Tuning a nanobody against the toxin HicA

The target, the toxin HicA from Eubacteriales: MSTFIKFLLRLCRGPISNDISFDDMSRFLKSIGCSMRKKSGGSHRHFKHPDYEKTITLMENTAIRRYQINDVRELLEHLDMCPEEEE

The starting binder, a nanobody (VHH): QVQLVESGGGLVRTGGSLRLSCAASGSDVRSSNMKWYRQAPGLQREWIATIYPRDGVLYASSVEGRFTGSRENEETVYLYLNNLEPEDTAVYYCEVRDVRRKLTYWGQGTQVTVSS

Folding the sequences together gives this model.
């Protein structure tokens, strides 16, 4: 099972993890077609997907929070990337 | 507008192999997820694999280890069916979703028949 599939499944299924780094999430979001923008000098980083109206905002140099994982899960469901229920 | 054409089905004996293909036409499906489903007579349509645009294939547990999906290019995917059993007899469909237009496209299906 590829690193991409393992990461995707962590985001789509199961309990929300506390150990996802900004770098890992950033790499994943870029791999699915998001572009990153930096609007100010702070730690905020904004990710946009061309097929999704909402912006995903993450904090550089911090662990990804539960609400941010939920925001990414919503994006993945919108993109039809999460498998249907039942393994 | 998107058109999907499956091919490669046929009649094979138990233990045999087939390669299915799905060719998509239409610029709106480039870099889209492409999914394989199957439907046996009298049963609900069953998801069997998702082929992601860049990396990886996710399989249903019922076919993991026997079926292999791959992407040839942005328009064409394959599904390799190995160690076929009579229970794999079904019409196999590919599906792509245009998420911007909220449209789902299906191919016509290709019949796979596995004899004892």
């Amino acid at each position: 099972m590829s690193t991409f599939i393992k990461f995707l499944l962590r985001l789509c299924r199961g309990p929300i993890s506390n150990d996802i780094s900004f770098d890992d999430m950033s790499r994943f979001l870029k791999s699915i077609g998001c572009s990153m923008r930096k609007k100010s000098g702070g730690s905020h980083r904004h990710f946009k997907h061309p097929d999704y109206e909402k912006t995903i905002t993450l904090m550089e140099n911090t662990a990804i929070r539960r609400y941010q994982i939920n925001d990414v899960r919503e994006l993945l469901e919108h993109l039809d990337m999460c498998p249907e229920e039942e393994e | 507008q998107v058109q999907l054409v499956e091919s490669g089905g046929g009649l094979v004996r138990t233990g045999g192999s087939l390669r299915l293909s799905c060719a998509a036409s239409g610029s709106d499906v480039r870099s889209s997820n492409m999914k394989w489903y199957r439907q046996a007579p009298g049963l609900q349509r069953e998801w069997i694999a998702t082929i992601y645009p860049r990396d990886g294939v996710l399989y249903a547990s019922s076919v993991e280890g026997r079926f292999t999906g791959s992407r040839e290019n942005e328009e064409t995917v394959y599904l390799y069916l190995n160690n076929l059993e009579p229970e794999d007899t079904a019409v196999y469909y590919c599906e792509v979703r245009d998420v911007r237009r909220k449209l789902t496209y299906w191919g016509q299906g290709t019949q796979v028949t596995v004899s004892s």

The site on HicA had both greasy and acidic parts. An N-terminal helix presented F4, I5, L8 and L9, which formed a hydrophobic patch with M81 and P83 of the C-terminal loop. Negative charge came from D80, E84 and E86 in that loop, and from D51 in another. Residues are numbered sequentially along each chain, so nanobody positions do not follow an antibody numbering scheme.

In the starting model, the nanobody's CDR2 loop lay against the hydrophobic patch, CDR1 met the target's L79 and D80, and CDR3 reached from those residues across to P50 and D51. All structures and changes in binding described here are computed predictions, with no measurement behind them. Each design was made from the running best and compared with it.

1. G56M and L58V, both in CDR2, together ranked lower than the starting design. Glycine 56 had only grazed the target's S2 and I5, whereas methionine rested against F4 and I5. Valine at 58 kept the leucine's contacts with I5 and P83 but fell short of L9. Elsewhere, the binder's Y52 lost touch with F4, while framework residues W47 and S61 picked up P83 and E86, respectively. The methionine may have crowded the loop, or the valine may have been too small, and this design could not separate the two. Neither mutation was kept.

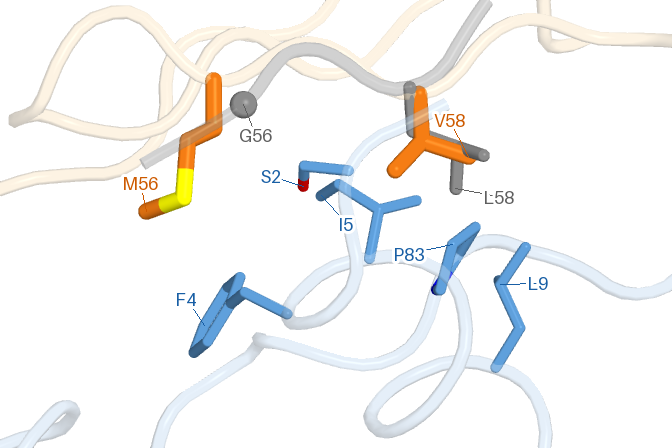
G56M and L58V, with old side chains in gray, new ones in orange, and target residues S2, F4, I5, L9 and P83 in blue. Only one of the repeated predictions is pictured each time, with dashes for its possible hydrogen bonds; a bond that most other predictions lack is treated as absent in the text.

2. R100Q, in CDR3, was predicted to be harmless, though no improvement. The arginine had formed a salt bridge with the target's D51 and a hydrogen bond to the backbone of P50. Glutamine gave up both, but stayed against D51 and hydrogen bonded to it. A positive charge seemed dispensable here, as it often is where a salt bridge competes with water. The starting design remained the running best.

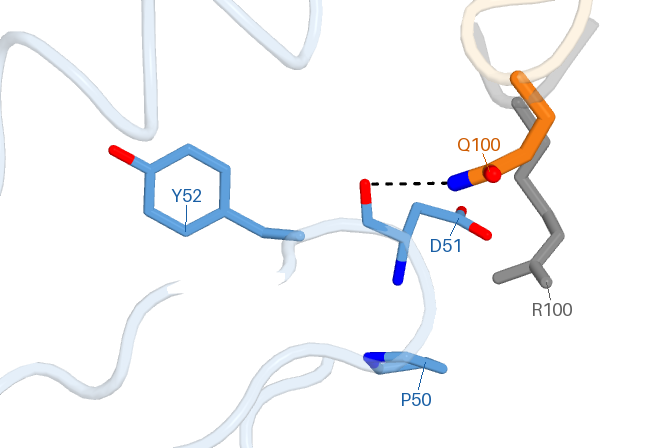
R100Q beside the target's P50, D51 and Y52.

3. With N33Q in CDR1, predicted affinity stayed about level. The longer amide preserved the asparagine's hydrogen bonds to the backbone of the target's L79 and D80 and also reached M81. The binder's R54 settled against the target's S31 as well. These extra contacts brought no clear benefit, and the mutation was not carried forward.

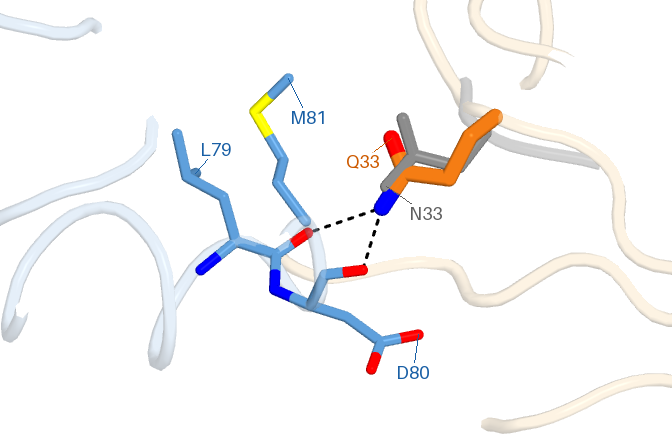
N33Q with target residues L79, D80 and M81.

4. Y52E, in CDR2, ranked far worse. The tyrosine had nestled among the target's F4, I5, L8 and M81 while hydrogen bonding to the M81 backbone. The glutamate variant could not be placed reliably on the target, so its contacts are unknown. A likely explanation is that it removed a broad aromatic surface and offered a charge, costly to strip of water, to a greasy patch. Tyrosine stayed.

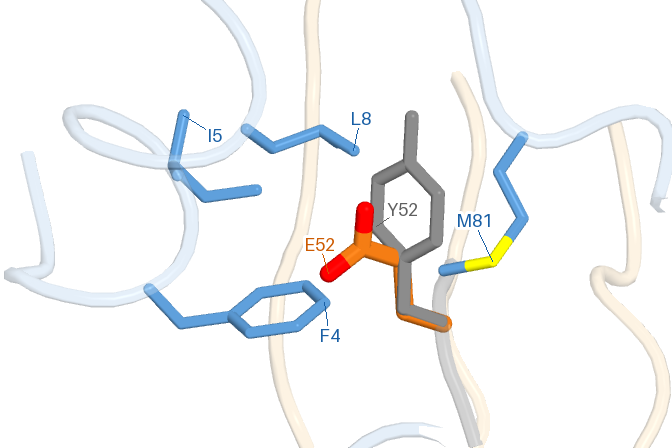
Y52E laid onto the earlier design's pose, with target residues F4, I5, L8 and M81.

5. Predicted affinity fell with R97G in CDR3. The arginine had leaned on the target's D80, and glycine made no lasting contact in its place. Because the binder's E95 also lay close to D80, the arginine may have softened the repulsion between those acids. Glycine could also have loosened the loop. The mutation was dropped.

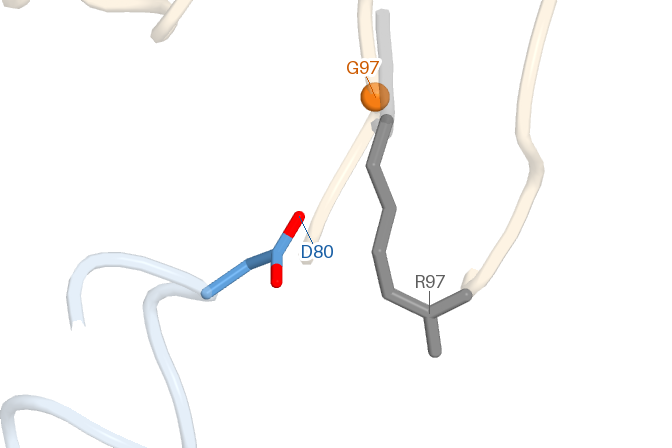
R97G next to the target's D80.

6. The CDR3 pair V99G and R100M was computed to be unfavorable. Valine had touched the target's D51 and L79, and arginine had held P50 and D51, but neither replacement engaged the target consistently. The binder's L58 also lost I5. A new salt bridge from R97 to D80 and a contact from R54 to the target's S31 evidently did not compensate. Since glutamine had been tolerated at 100, losing the valine was a plausible cause, but V99G was not tested alone. Both mutations were discarded.

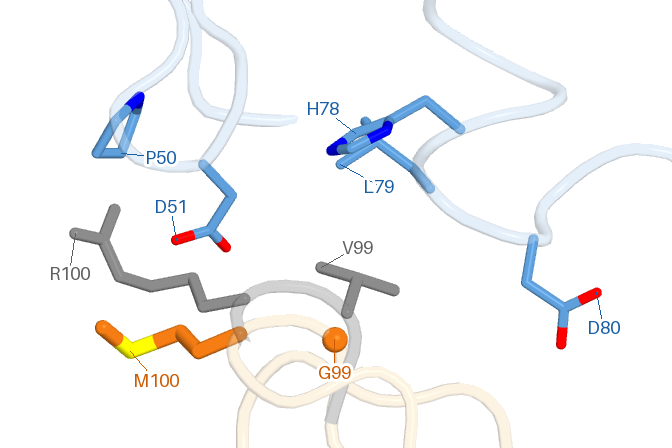
V99G and R100M with target residues P50, D51, H78, L79 and D80.

7. Combining Y52K in CDR2 with R100A in CDR3 was predicted to be very harmful. No trustworthy model of the complex emerged. The design lacked both the ring that had sat among the target's F4, I5, L8 and M81 and the arginine that had paired with D51. Earlier single mutations pointed to the tyrosine as the greater loss, although alanine may have contributed. The running best was still the starting design.

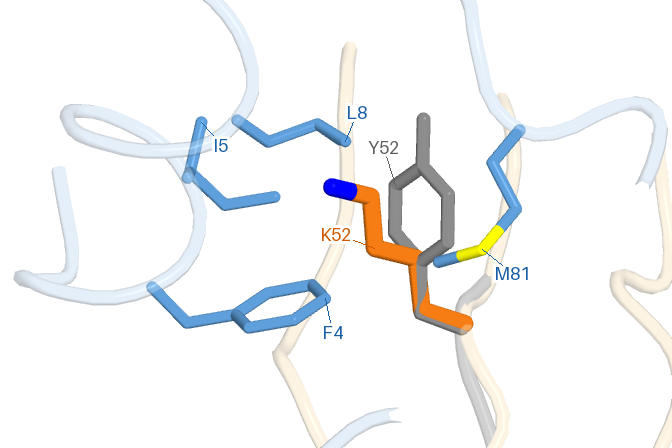
Y52K superimposed on the earlier design's pose, near target residues F4, I5, L8 and M81.

8. R54T, in CDR2, ranked higher. The long arginine had only brushed the target's S31, while threonine sat against both S31 and F4. Its short, branched side chain probably suited the edge of the hydrophobic patch, offering a methyl group and little flexibility to lose on binding. This design became the running best.

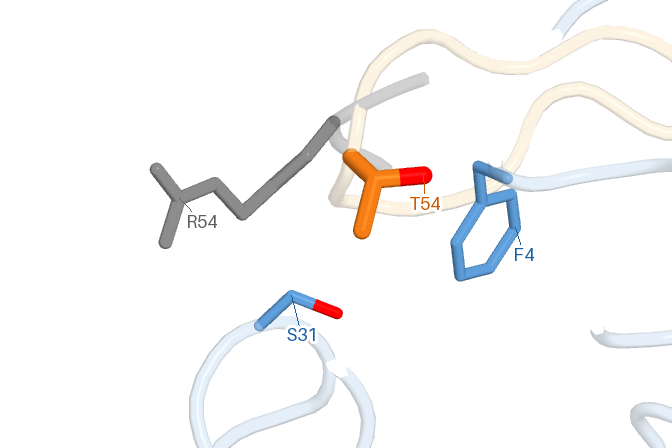
R54T with the target's F4 and S31.

9. Y52E was tried again, now alongside T54, and predicted affinity fell steeply. As before, the variant had no dependable placement to compare with the tyrosine's hold on the target's F4, I5, L8 and M81. The nearby threonine apparently did nothing to make an acid acceptable there, and Y52 was retained.

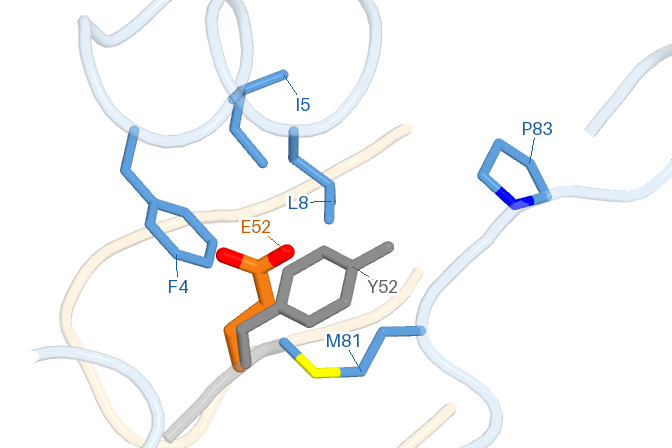
Y52E overlaid on the earlier design's pose, with target residues F4, I5, L8, M81 and P83.

10. N33P in CDR1 and G56A in CDR2 were together predicted to be helpful. Proline exchanged the asparagine's hydrogen bonds to the target's L79 and D80 backbone for nonpolar contact with M81. Alanine rested on F4 and I5, which glycine had merely skimmed. The binder's P53 also met M81 and its S31 gained a hydrogen bond to D51, although L58 slipped away from L9. Both mutations could have stiffened their loops while adding a little hydrophobic surface, but neither can be credited alone. Both joined R54T in the running best.

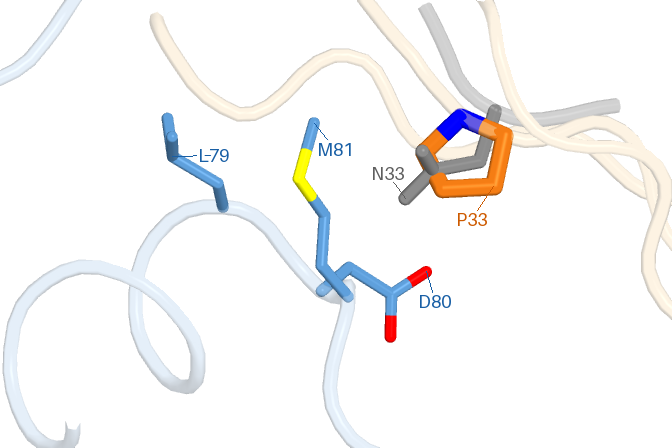
N33P beside target residues L79, D80 and M81.

11. Y52R ranked far lower than the running best, and its position on the target could not be modelled with confidence. Arginine is large and can donate hydrogen bonds, but its charged tip was presumably a poor substitute for a ring among the target's F4, I5, L8 and M81. Charges of either sign had now fared badly at this CDR2 position, and the mutation was set aside.

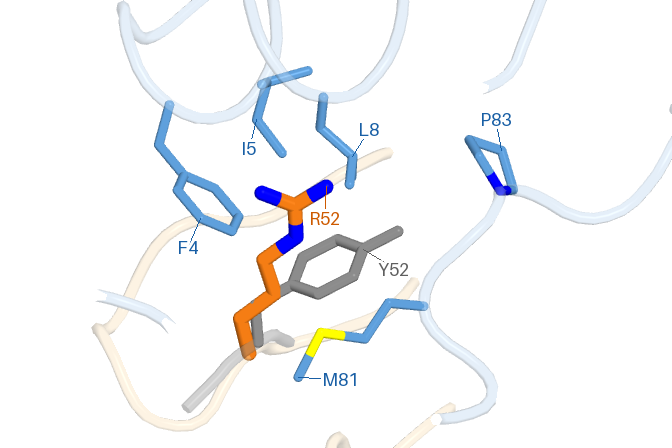
Y52R placed on the earlier design's pose, with target residues F4, I5, L8, M81 and P83.

12. T54S, which removed one methyl group from CDR2, was computed to be unfavorable. Serine still touched the target's F4 but lost the threonine's contact with the target's S31. With arginine and serine each ranking below threonine, the position seemed to prefer a compact side chain with a little branched bulk. T54 stayed.

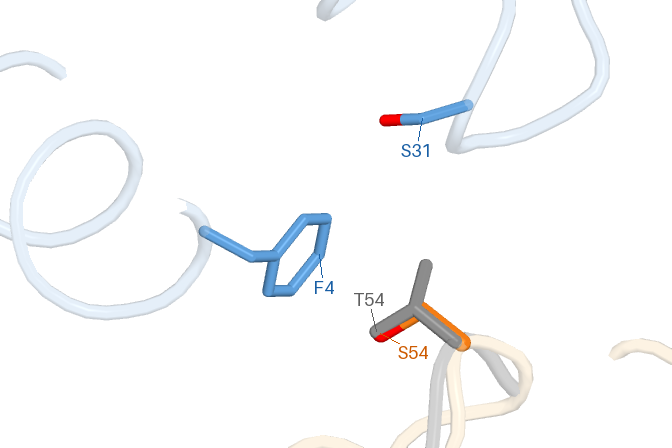
T54S near the target's F4 and S31.

13. L58S, further along CDR2, ranked worse. Leucine had spanned the target's I5 and P83, whereas serine reached only I5. A small polar side chain probably left too much of the hydrophobic surface between the helix and the C-terminal loop uncovered. The running best was unchanged.

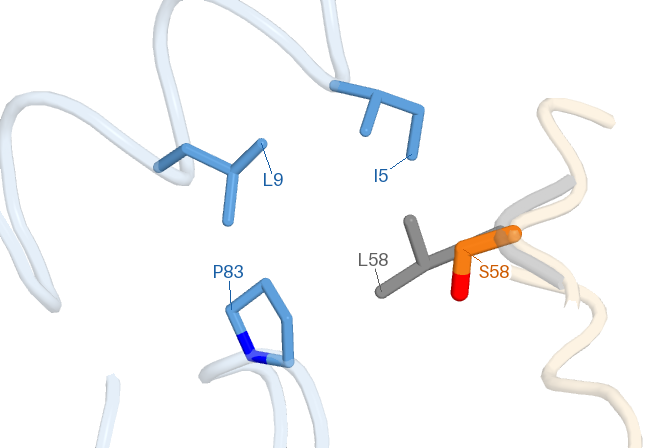
L58S with target residues I5, L9 and P83.

14. With L58Y at the same position, predicted affinity rose. Tyrosine kept the contacts with the target's I5 and P83 and extended to L9, which leucine had stopped reaching in design 10. The larger ring appeared to cover the patch more fully, an interpretation consistent with the lower ranks of the designs carrying serine or valine. L58Y was carried forward.

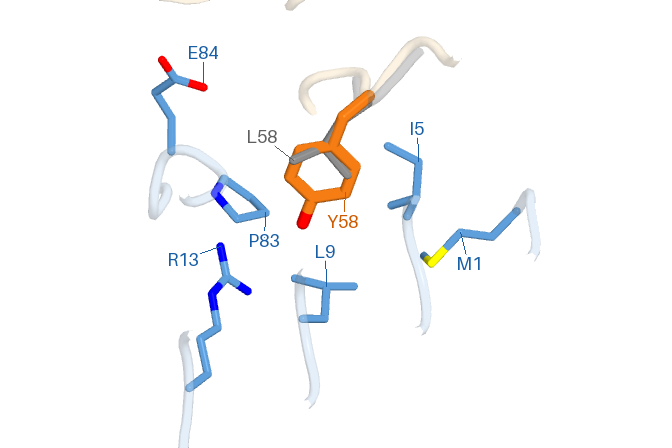
L58Y among target residues M1, I5, L9, R13, P83 and E84.

15. The CDR2 mutations Y52L and T54N were together computed to be strongly unfavorable. Leucine still met the target's F4 and M81 but lost I5, L8 and the hydrogen bond to the M81 backbone. Asparagine touched F4, just as threonine did in the running best. The binder's Y58 took over the L8 contact and the backbone hydrogen bond, yet P33 and P53 both came away from M81. This suggested that hydrophobicity alone could not replace the tyrosine, though position 54 was also sensitive and may have shared the blame. Neither mutation was kept.

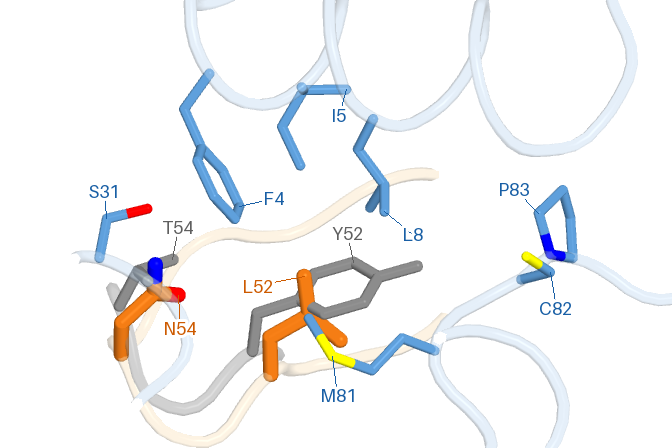
Y52L and T54N with target residues F4, I5, L8, S31, M81, C82 and P83.

16. R100I, in CDR3, left the ranking essentially unchanged. Isoleucine stayed against the target's D51 without the salt bridge or the hydrogen bond to P50, and the binder's V99 lost its own contact with D51. Like glutamine earlier, it implied that the arginine's charge added little overall. The running best kept R100.

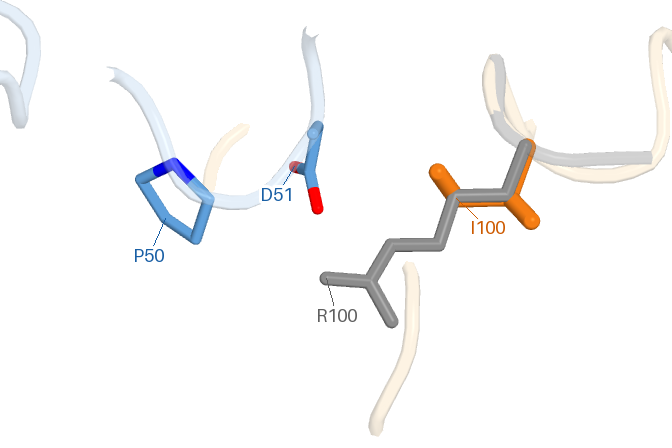
R100I beside target residues P50 and D51.

17. S31K, in the binder's CDR1, was predicted to be neutral. Serine had hydrogen bonded to the target's D51. Lysine formed no salt bridge with that acid and made only glancing contact with M81. The serine's hydrogen bond therefore seemed to matter little, and the mutation was not adopted.

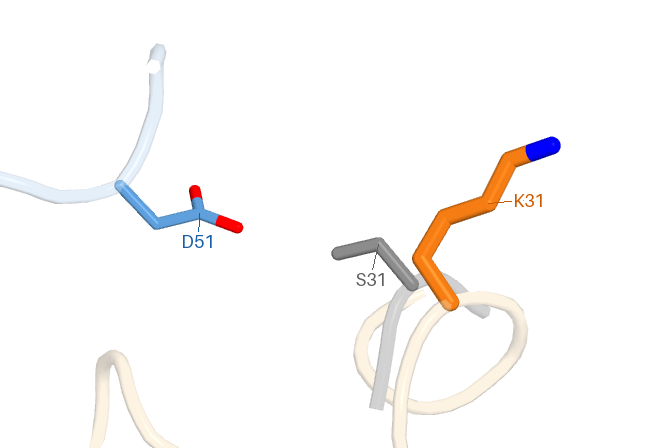
The binder's S31K mutation with the target's D51.

The overall best was design 14, which carried N33P, R54T, G56A and L58Y. It ranked far higher than the starting nanobody, and its interface was predicted with confidence.

Its sequence: QVQLVESGGGLVRTGGSLRLSCAASGSDVRSSPMKWYRQAPGLQREWIATIYPTDAVYYASSVEGRFTGSRENEETVYLYLNNLEPEDTAVYYCEVRDVRRKLTYWGQGTQVTVSS

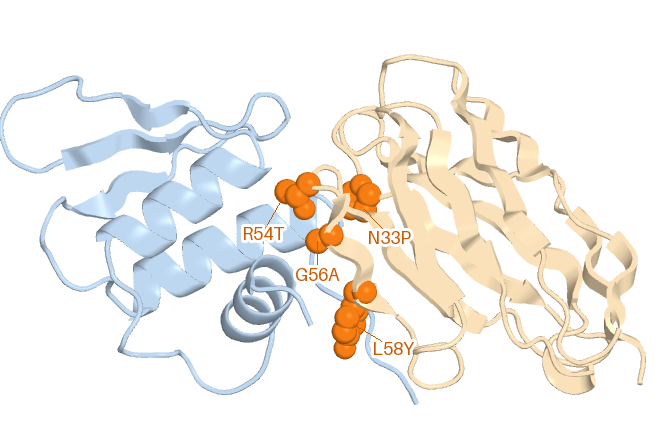
The whole final complex, with the target in pale blue, the binder in pale orange and the side chains that differ from the start as orange spheres.

Against HicA, the predictions favored above all a close fit between CDR2 and the hydrophobic patch. Tyrosine at binder position 52 appeared to be the anchor, touching the target's F4, I5, L8 and M81 and hydrogen bonding to the M81 backbone. Position 58 did best with another tyrosine, large enough to span I5, L9 and P83, and position 54 with a compact threonine beside F4. Proline at 33 and alanine at 56 were favored as a pair, placing small nonpolar side chains against M81 and the N-terminal helix.

Around that core, the final model met the target's acids with K35 against D80 and E84, W47 and T50 against E84, and S61 against E86, though none of these binder positions was varied. In CDR3, the predictions favored keeping arginine at 97 next to D80 and, less certainly, valine at 99. Position 100 tolerated glutamine or isoleucine, and lysine at binder position 31 gained nothing, so positive charge near an acid was not automatically rewarded. The changes to avoid, by these predictions, were shrinking 54 or 58 to serine, stripping CDR3 contact residues down to glycine and, most of all, putting a charge at 52.